# Shaping a nanobody against a bacterial ABM domain

A phenylalanine projects from a mostly helical face of our target, a bacterial ABM domain-containing protein, with nonpolar, polar and charged neighbours around it.

Target sequence: MNTSSNVLVSIAVLKAKAGKEQALKQELLALVEPTRAEPGNLDYVLFKLRDEQGTFYMREAFRDQAALDAHFSMPYFQRFAATVDDLLEEPLQLIFLEQVSA

Starting nanobody: QVQLVESGGALVQPGGSLRLSCAASGFLISKHLMRWYRQAPGKEREWVATIFGLYGYTAYEDSVKGRFTISRDDARNTVYLQMNSLKPEDTAVYYCAKDDPDLITNTVSHSWGQGTQVTVSS

Folding the sequences together gives this model.
């Protein structure tokens, strides 16, 4: 019997080091098409904070925990994860959200 | 050179506890997906637990949930597996693993340690 929805909704927050803003943007853009091609991905959209350079938000949704694990296991994601800290001013934040509206 | 050295395996009675360590060199564990596997005699190597430090992510095989805890110490570049409530079925050589992604082949291989023996018996 299936339980209630297990969709994982999150926002990743990434702030680039000064001078690394374009490099971080390109790394994040490179994740978009491969992630959207994953069977378990439901949403993956990159935003930049208005009126500021170098702060990015990735709005994400995955079908369930297994889908998120599969995403983290992808070769392209693991390579991104291994190098992204060199571009970041502060540690990446991943904020899990509960949907409260339909 | 990537190296993984497991330690802490021992003979222990059922219900006991052990803490395994995986000392890593040649890379930063905080940036990689790290896993524990185990291999019992005559069986294939099976996944036990995963830690992915970038997101604070952990995951466990069903038979060890609630008994085993994977953790890391970034300053010592070491991954741990705390094993509680040990059962004879947990007897195996335990291996630490680092994923090695290859974007050209779109595959993931593993870098392995030498393993550490855990034996649970009376």
């Amino acid at each position: 019997m299936n339980t209630s929805s297990n969709v994982l909704v999150s926002i990743a927050v990434l702030k680039a080091k000064a001078g690394k803003e374009q490099a971080l943007k390109q790394e994040l853009l490179a994740l978009v098409e491969p992630t959207r091609a994953e069977p378990g991905n439901l949403d993956y959209v990159l935003f930049k904070l208005r009126d500021e350079q170098g702060t990015f938000y990735m709005r994400e949704a995955f079908r369930d925990q297994a889908a998120l694990d599969a995403h983290f296991s992808m070769p392209y994601f693991q390579r991104f994860a291994a190098t992204v800290d060199d571009l970041l001013e502060e540690p990446l934040q991943l904020i899990f959200l509960e949907q409260v509206s339909a | 050179q990537v190296q993984l050295v497991e330690s802490g395996g021992a003979l222990v009675q059922p219900g006991g506890s052990l803490r395994l360590s995986c000392a890593a060199s040649g890379f930063l564990i905080s940036k990689h997906l790290m896993r524990w596997y185990r291999q019992a005699p005559g069986k294939e190597r099976e996944w036990v637990a995963t830690i992915f430090g970038l997101y604070g992510y952990t995951a466990y095989e069903d038979s060890v949930k609630g008994r085993f805890t994977i953790s890391r110490d970034d300053a010592r570049n070491t991954v741990y597996l705390q094993m509680n409530s040990l059962k004879p079925e947990d007897t195996a050589v335990y291996y630490c693993a680092k994923d090695d992604p290859d974007l050209i082949t779109n595959t993931v291989s593993h870098s392995w340690g030498q393993g550490t023996q855990v034996t649970v018996s009376s």

Every structure here, like every gain or loss, is a computed estimate rather than a measurement. Numbering runs sequentially along each chain, without an antibody scheme.

Initially, binder residues L33, F52, Y55 and Y57 gather around that phenylalanine, target F72, while CDR3 lies along target P75, Q78 and R79. Each variant is made from, and compared with, the best design so far, called the reference.

## D102N

Q: What does D102N, which removes a negative charge from CDR3, do?

A: The modelled interface improves, and this becomes the reference. The aspartate only grazes target P75 and R79, and the asparagine only P75, so local contacts explain little. Elsewhere, binder K31 gains a salt bridge to target D85, and binder A59 settles against target Q65.

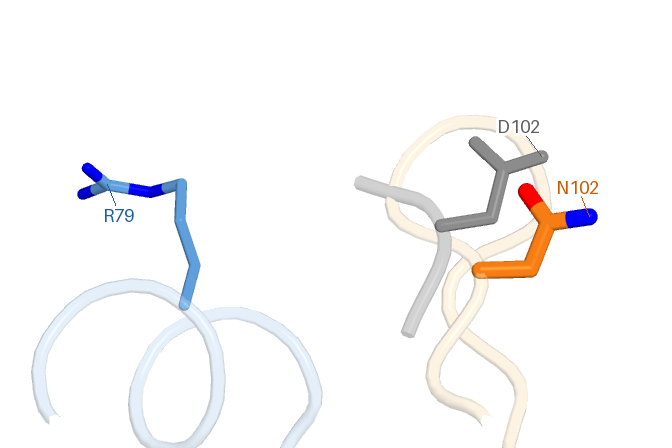
D102N beside target R79, with the old side chain gray, the new one orange and target residues blue. Here and below, any dashes link polar atoms that lie close in one sampled model; the discussion ignores those that don't recur across predictions.

## D99T

Q: How does D99T, also in CDR3, fare?

A: It is predicted to be strongly deleterious. D99 hydrogen-bonds to target Q78 and rests against it; with threonine, no reliable binding arrangement emerges. The branched, neutral side chain probably cannot reproduce the carboxylate's geometry.

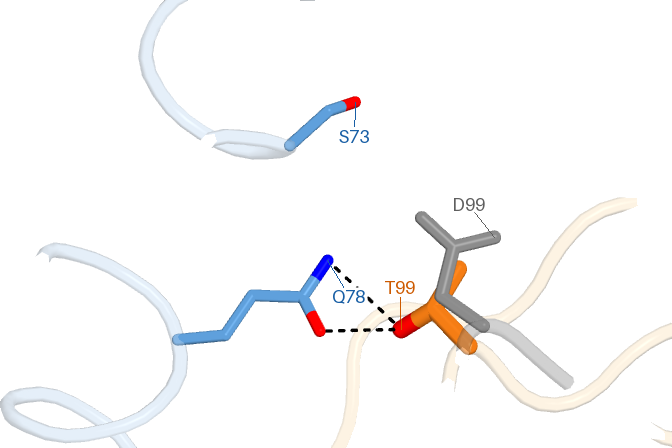
D99T with target S73 and Q78.

## Y57V

Q: What follows from Y57V in CDR2?

A: The modelled interaction gets much weaker. Tyrosine lies against target L68 and F72 and hydrogen-bonds to Q65. Valine is probably too short to span that patch, and the nanobody's placement becomes uncertain.

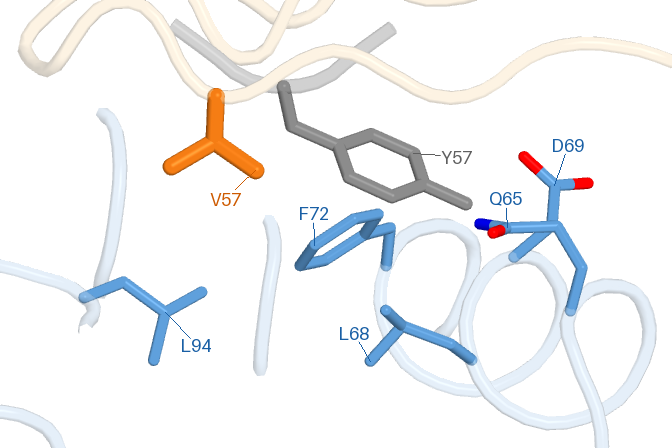
Y57V among target Q65, L68, D69 and F72.

## T50K+D99L

Q: Suppose T50K in CDR2 accompanies D99L in CDR3?

A: The pair is predicted to diminish binding sharply, leaving no convincing complex. Leucine cannot keep the hydrogen bond to target Q78, and lysine adds bulk where threonine merely brushes target D69. Either could be responsible.

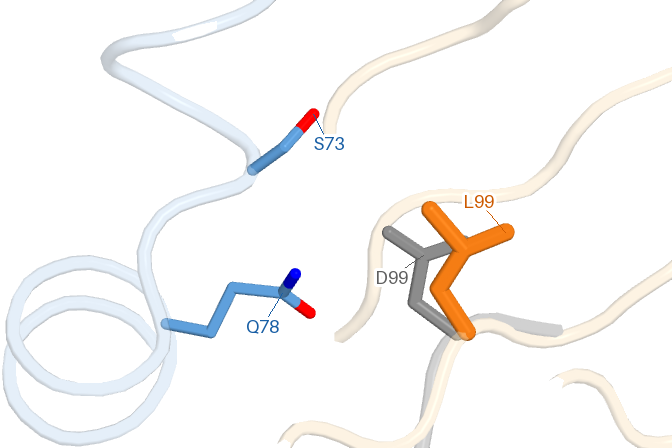
D99L overlaid on the reference pose, near target S73 and Q78.

## Y57M

Q: What about Y57M, a long, flexible side chain?

A: The modelled interface deteriorates badly, with no dependable docking. Methionine is hydrophobic, but presumably replaces neither the flat ring against target L68 and F72 nor the hydrogen bond to Q65.

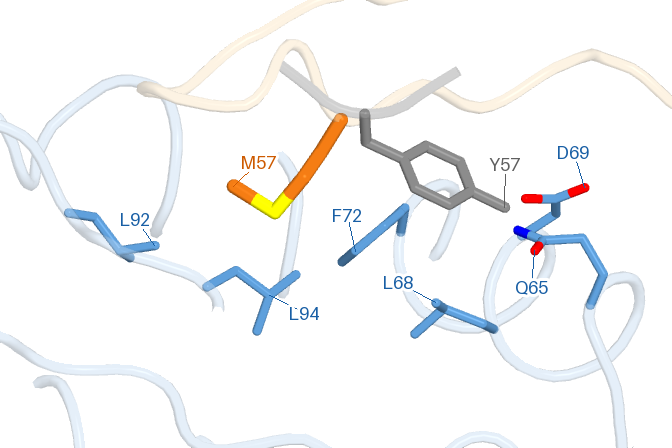
Y57M with target Q65, L68, F72 and L94.

## S30R

Q: How does S30R, adding positive charge to CDR1, compare?

A: It is predicted to boost binding and is carried forward. Serine has no lasting contact, whereas the longer arginine reaches target D85 to form a salt bridge. Binder K31 now leans on D85 and switches its own bridge to target D86, while binder L33 gains contact with target S73.

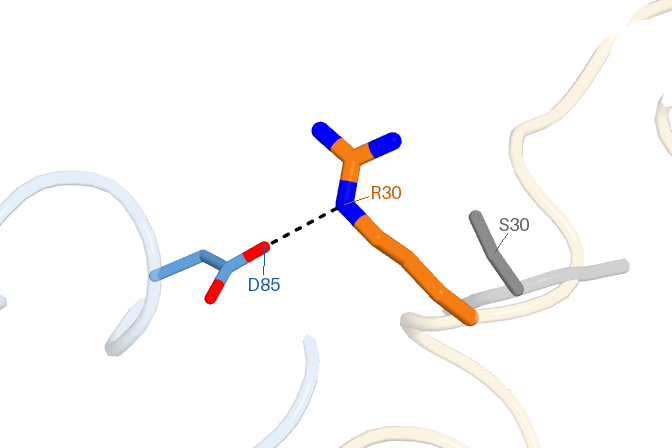
S30R beside target D85.

## Y57L+T58I

Q: What happens with the adjacent CDR2 mutations Y57L+T58I?

A: The modelled interaction becomes far weaker, and the orientation is unresolved. In this reference, Y57 covers target L68, D69 and F72, while T58 only skims Q65. Losing the ring seems the likelier cause, though neither mutation is tested alone.

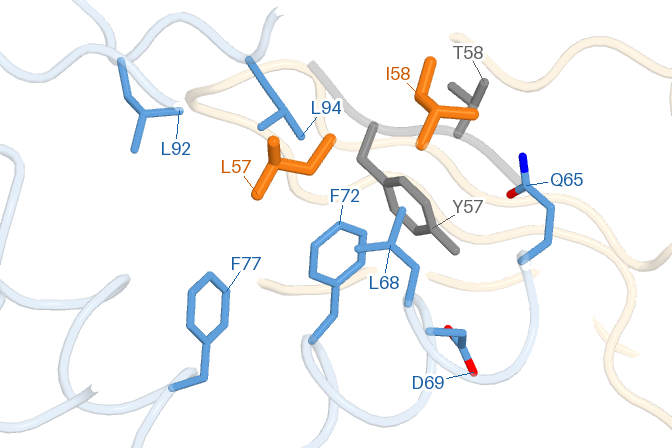
Y57L+T58I near target Q65, L68, D69 and F72.

## P101M

Q: What does P101M do in CDR3?

A: It is predicted to be highly deleterious. Proline nestles against target P75 and Q78, and methionine yields no trustworthy fit. Proline's ring may both fill this spot and hold the loop in shape.

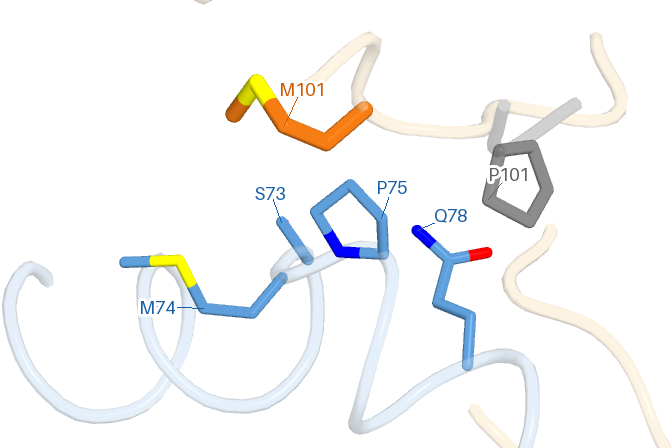
P101M overlaid on the reference pose, near target P75 and Q78.

## Y57D

Q: And if Y57D brings an acid into CDR2?

A: The modelled interface deteriorates severely, losing any well-defined arrangement. Aspartate removes the ring from target L68 and F72 and may also be repelled by target D69.

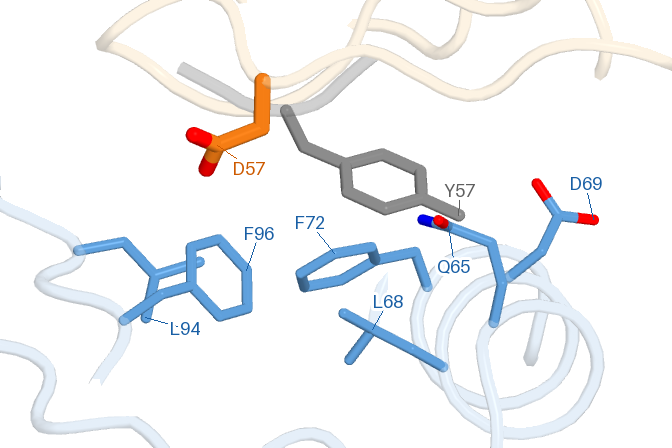
Y57D overlaid on the reference pose, near target L68, D69 and F72.

## Y57F+D99N

Q: How does Y57F+D99N, spanning CDR2 and CDR3, turn out?

A: It is predicted to diminish binding greatly, and the nanobody cannot be placed reliably. The ring facing target L68, D69 and F72 loses its hydroxyl, while the partner of target Q78 loses its charge. We cannot tell which loss matters.

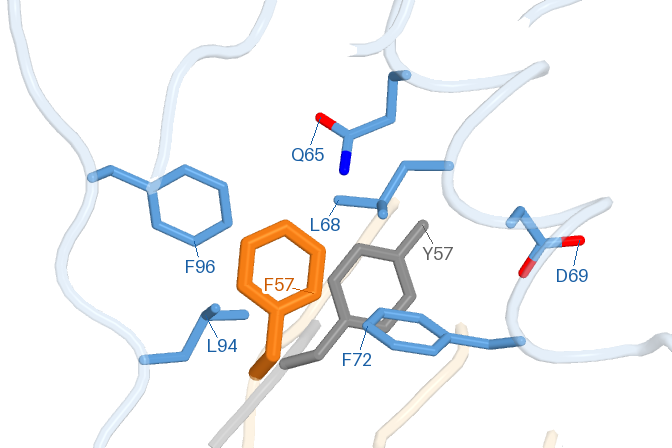
Y57F overlaid on the reference pose, near target L68, D69 and F72.

## L28I+Y55F

Q: What comes of L28I in CDR1 together with Y55F in CDR2?

A: The modelled interaction gets stronger, and both mutations join the reference. Position 28 makes no persistent contact either way. F55 keeps target F72, F77 and L92, exchanging F80 and L94 for A81. Binder L54 gains contact with target L92, while binder K31 loses its bridge to D86. Shedding a hydroxyl may suit this nonpolar patch, but neither mutation can be credited alone.

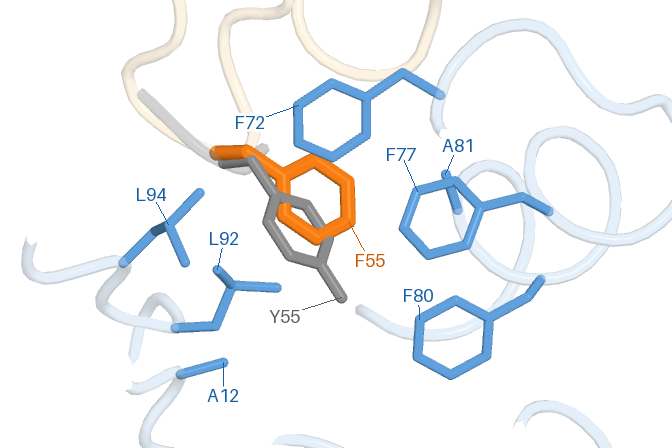
Y55F among target F72, F77, A81 and L92.

## R30I

Q: What is the effect of R30I in CDR1?

A: It is predicted to be deleterious. The salt bridge to target D85 disappears, and isoleucine finds no stable partner. Together with the serine comparison, this suggests that charge and reach matter here.

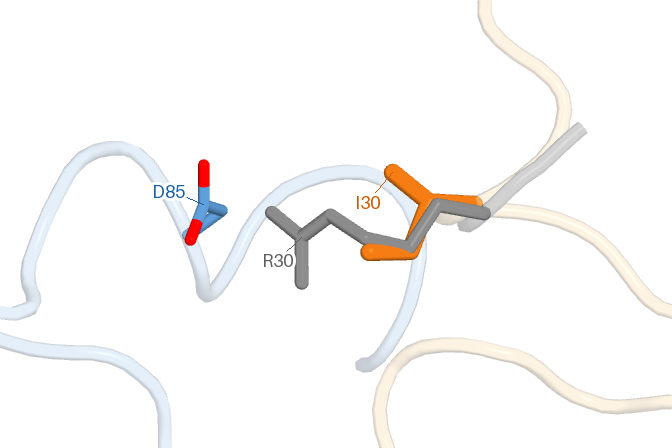
R30I beside target D85.

## Y57R

Q: Where does Y57R, a basic side chain in CDR2, lead?

A: The modelled interaction gets drastically weaker, with no credible docking. Arginine has length, but its charged tip probably makes it a poor substitute for a ring against target L68 and F72.

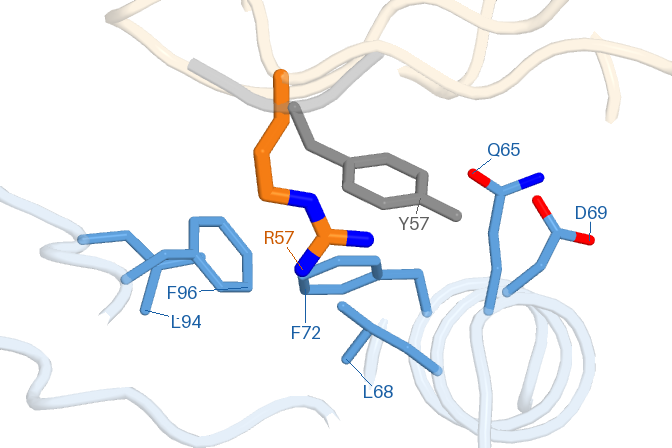
Y57R overlaid on the reference pose, near target L68, D69 and F72.

## F55S

Q: How does the design respond to F55S in CDR2?

A: The modelled interface deteriorates sharply, and its geometry becomes uncertain. Small, polar serine probably leaves a gap where phenylalanine meets target F72, F77, A81 and L92.

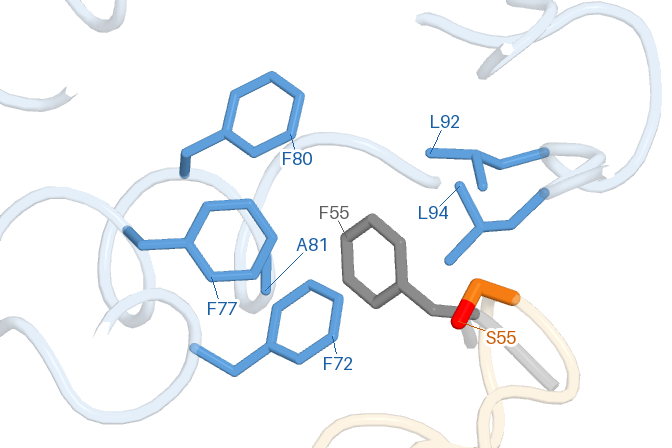
F55S among target F72, F77, A81 and L92.

## L54I+A59K

Q: What do you expect from L54I+A59K, both in CDR2?

A: The combination is predicted to be very deleterious, with no settled binding mode. L54 touches target A81 and L92, and A59 sits against target Q65. Altered branching at 54 or added bulk at 59 could disturb that fit.

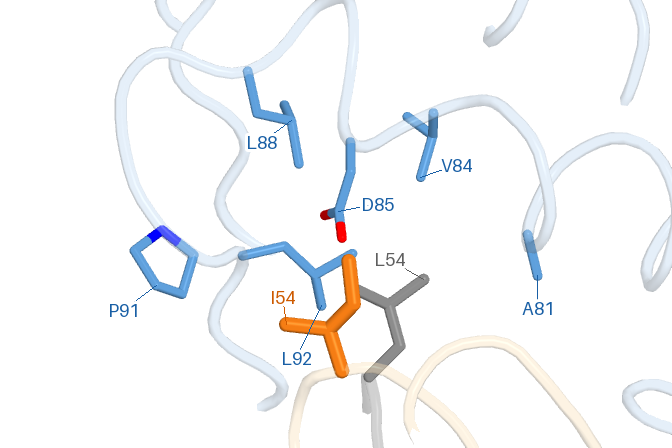
L54I overlaid on the reference pose, near target A81, V84 and L92.

## K31Y+V108Q

Q: What if K31Y in CDR1 joins V108Q in CDR3?

A: Together they are predicted to diminish binding steeply, leaving the placement in doubt. K31 now only brushes target A81, A82 and D85, while V108 rests on target P75. Tyrosine might crowd the helix, or polar glutamine might suit the proline poorly.

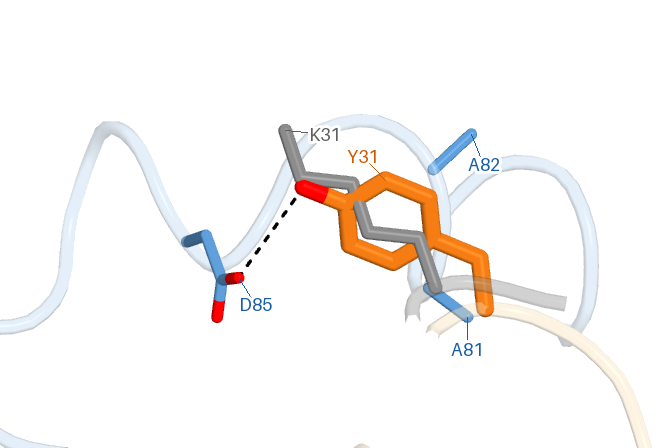
K31Y beside target A81, A82 and D85.

## L33I+F52Y

Q: How does L33I+F52Y, across CDR1 and CDR2, compare?

A: The modelled interaction gets weaker. I33 keeps target Q78 but loses F72 and S73. Y52 keeps target F72 and gains a hydrogen bond to D69, but loses F77 and A81. Binder Y57 picks up target F96, while binder L54 leaves L92 and binder F55 leaves A81. The new contacts apparently do not repay the lost packing, though each mutation's share is unknown.

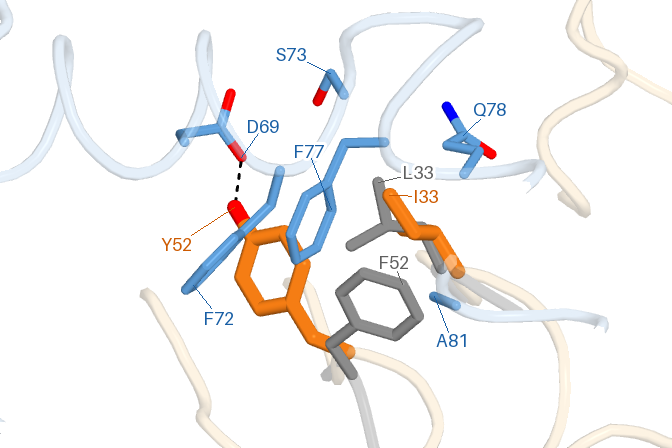
L33I+F52Y among target D69, F72, F77 and Q78.

## What this target wants

The best design carries L28I+S30R+Y55F+D102N. Its modelled interface improves greatly on the start, and the predicted structure of that interface is moderately confident.

Final sequence: QVQLVESGGALVQPGGSLRLSCAASGFIIRKHLMRWYRQAPGKEREWVATIFGLFGYTAYEDSVKGRFTISRDDARNTVYLQMNSLKPEDTAVYYCAKDDPNLITNTVSHSWGQGTQVTVSS

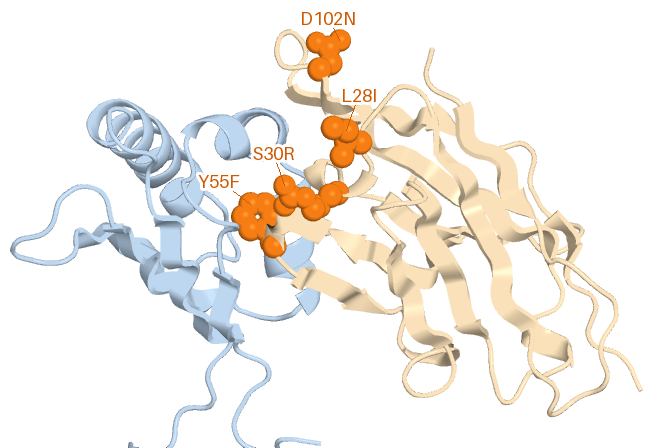
The final complex, with target pale blue, binder pale orange and the mutated side chains as orange spheres.

The predictions favor a hydrophobic cluster, formed by binder L33, F52, L54, F55 and Y57, over target F72, F77, A81 and L92. They prefer tyrosine at 57 to every replacement tried, although leucine and phenylalanine appear only alongside other mutations. At 55 they favor an aromatic ring.

Around this core, they favor binder D99 hydrogen-bonding to target Q78, nonpolar P101, L103 and V108 against target P75, and asparagine over aspartate at 102. Binder R30 and R35 supply positive charges opposite target D85 and D69, respectively.

They argue against shrinking or charging the aromatic positions, replacing D99 or P101, and trading nonpolar packing for a hydrogen bond.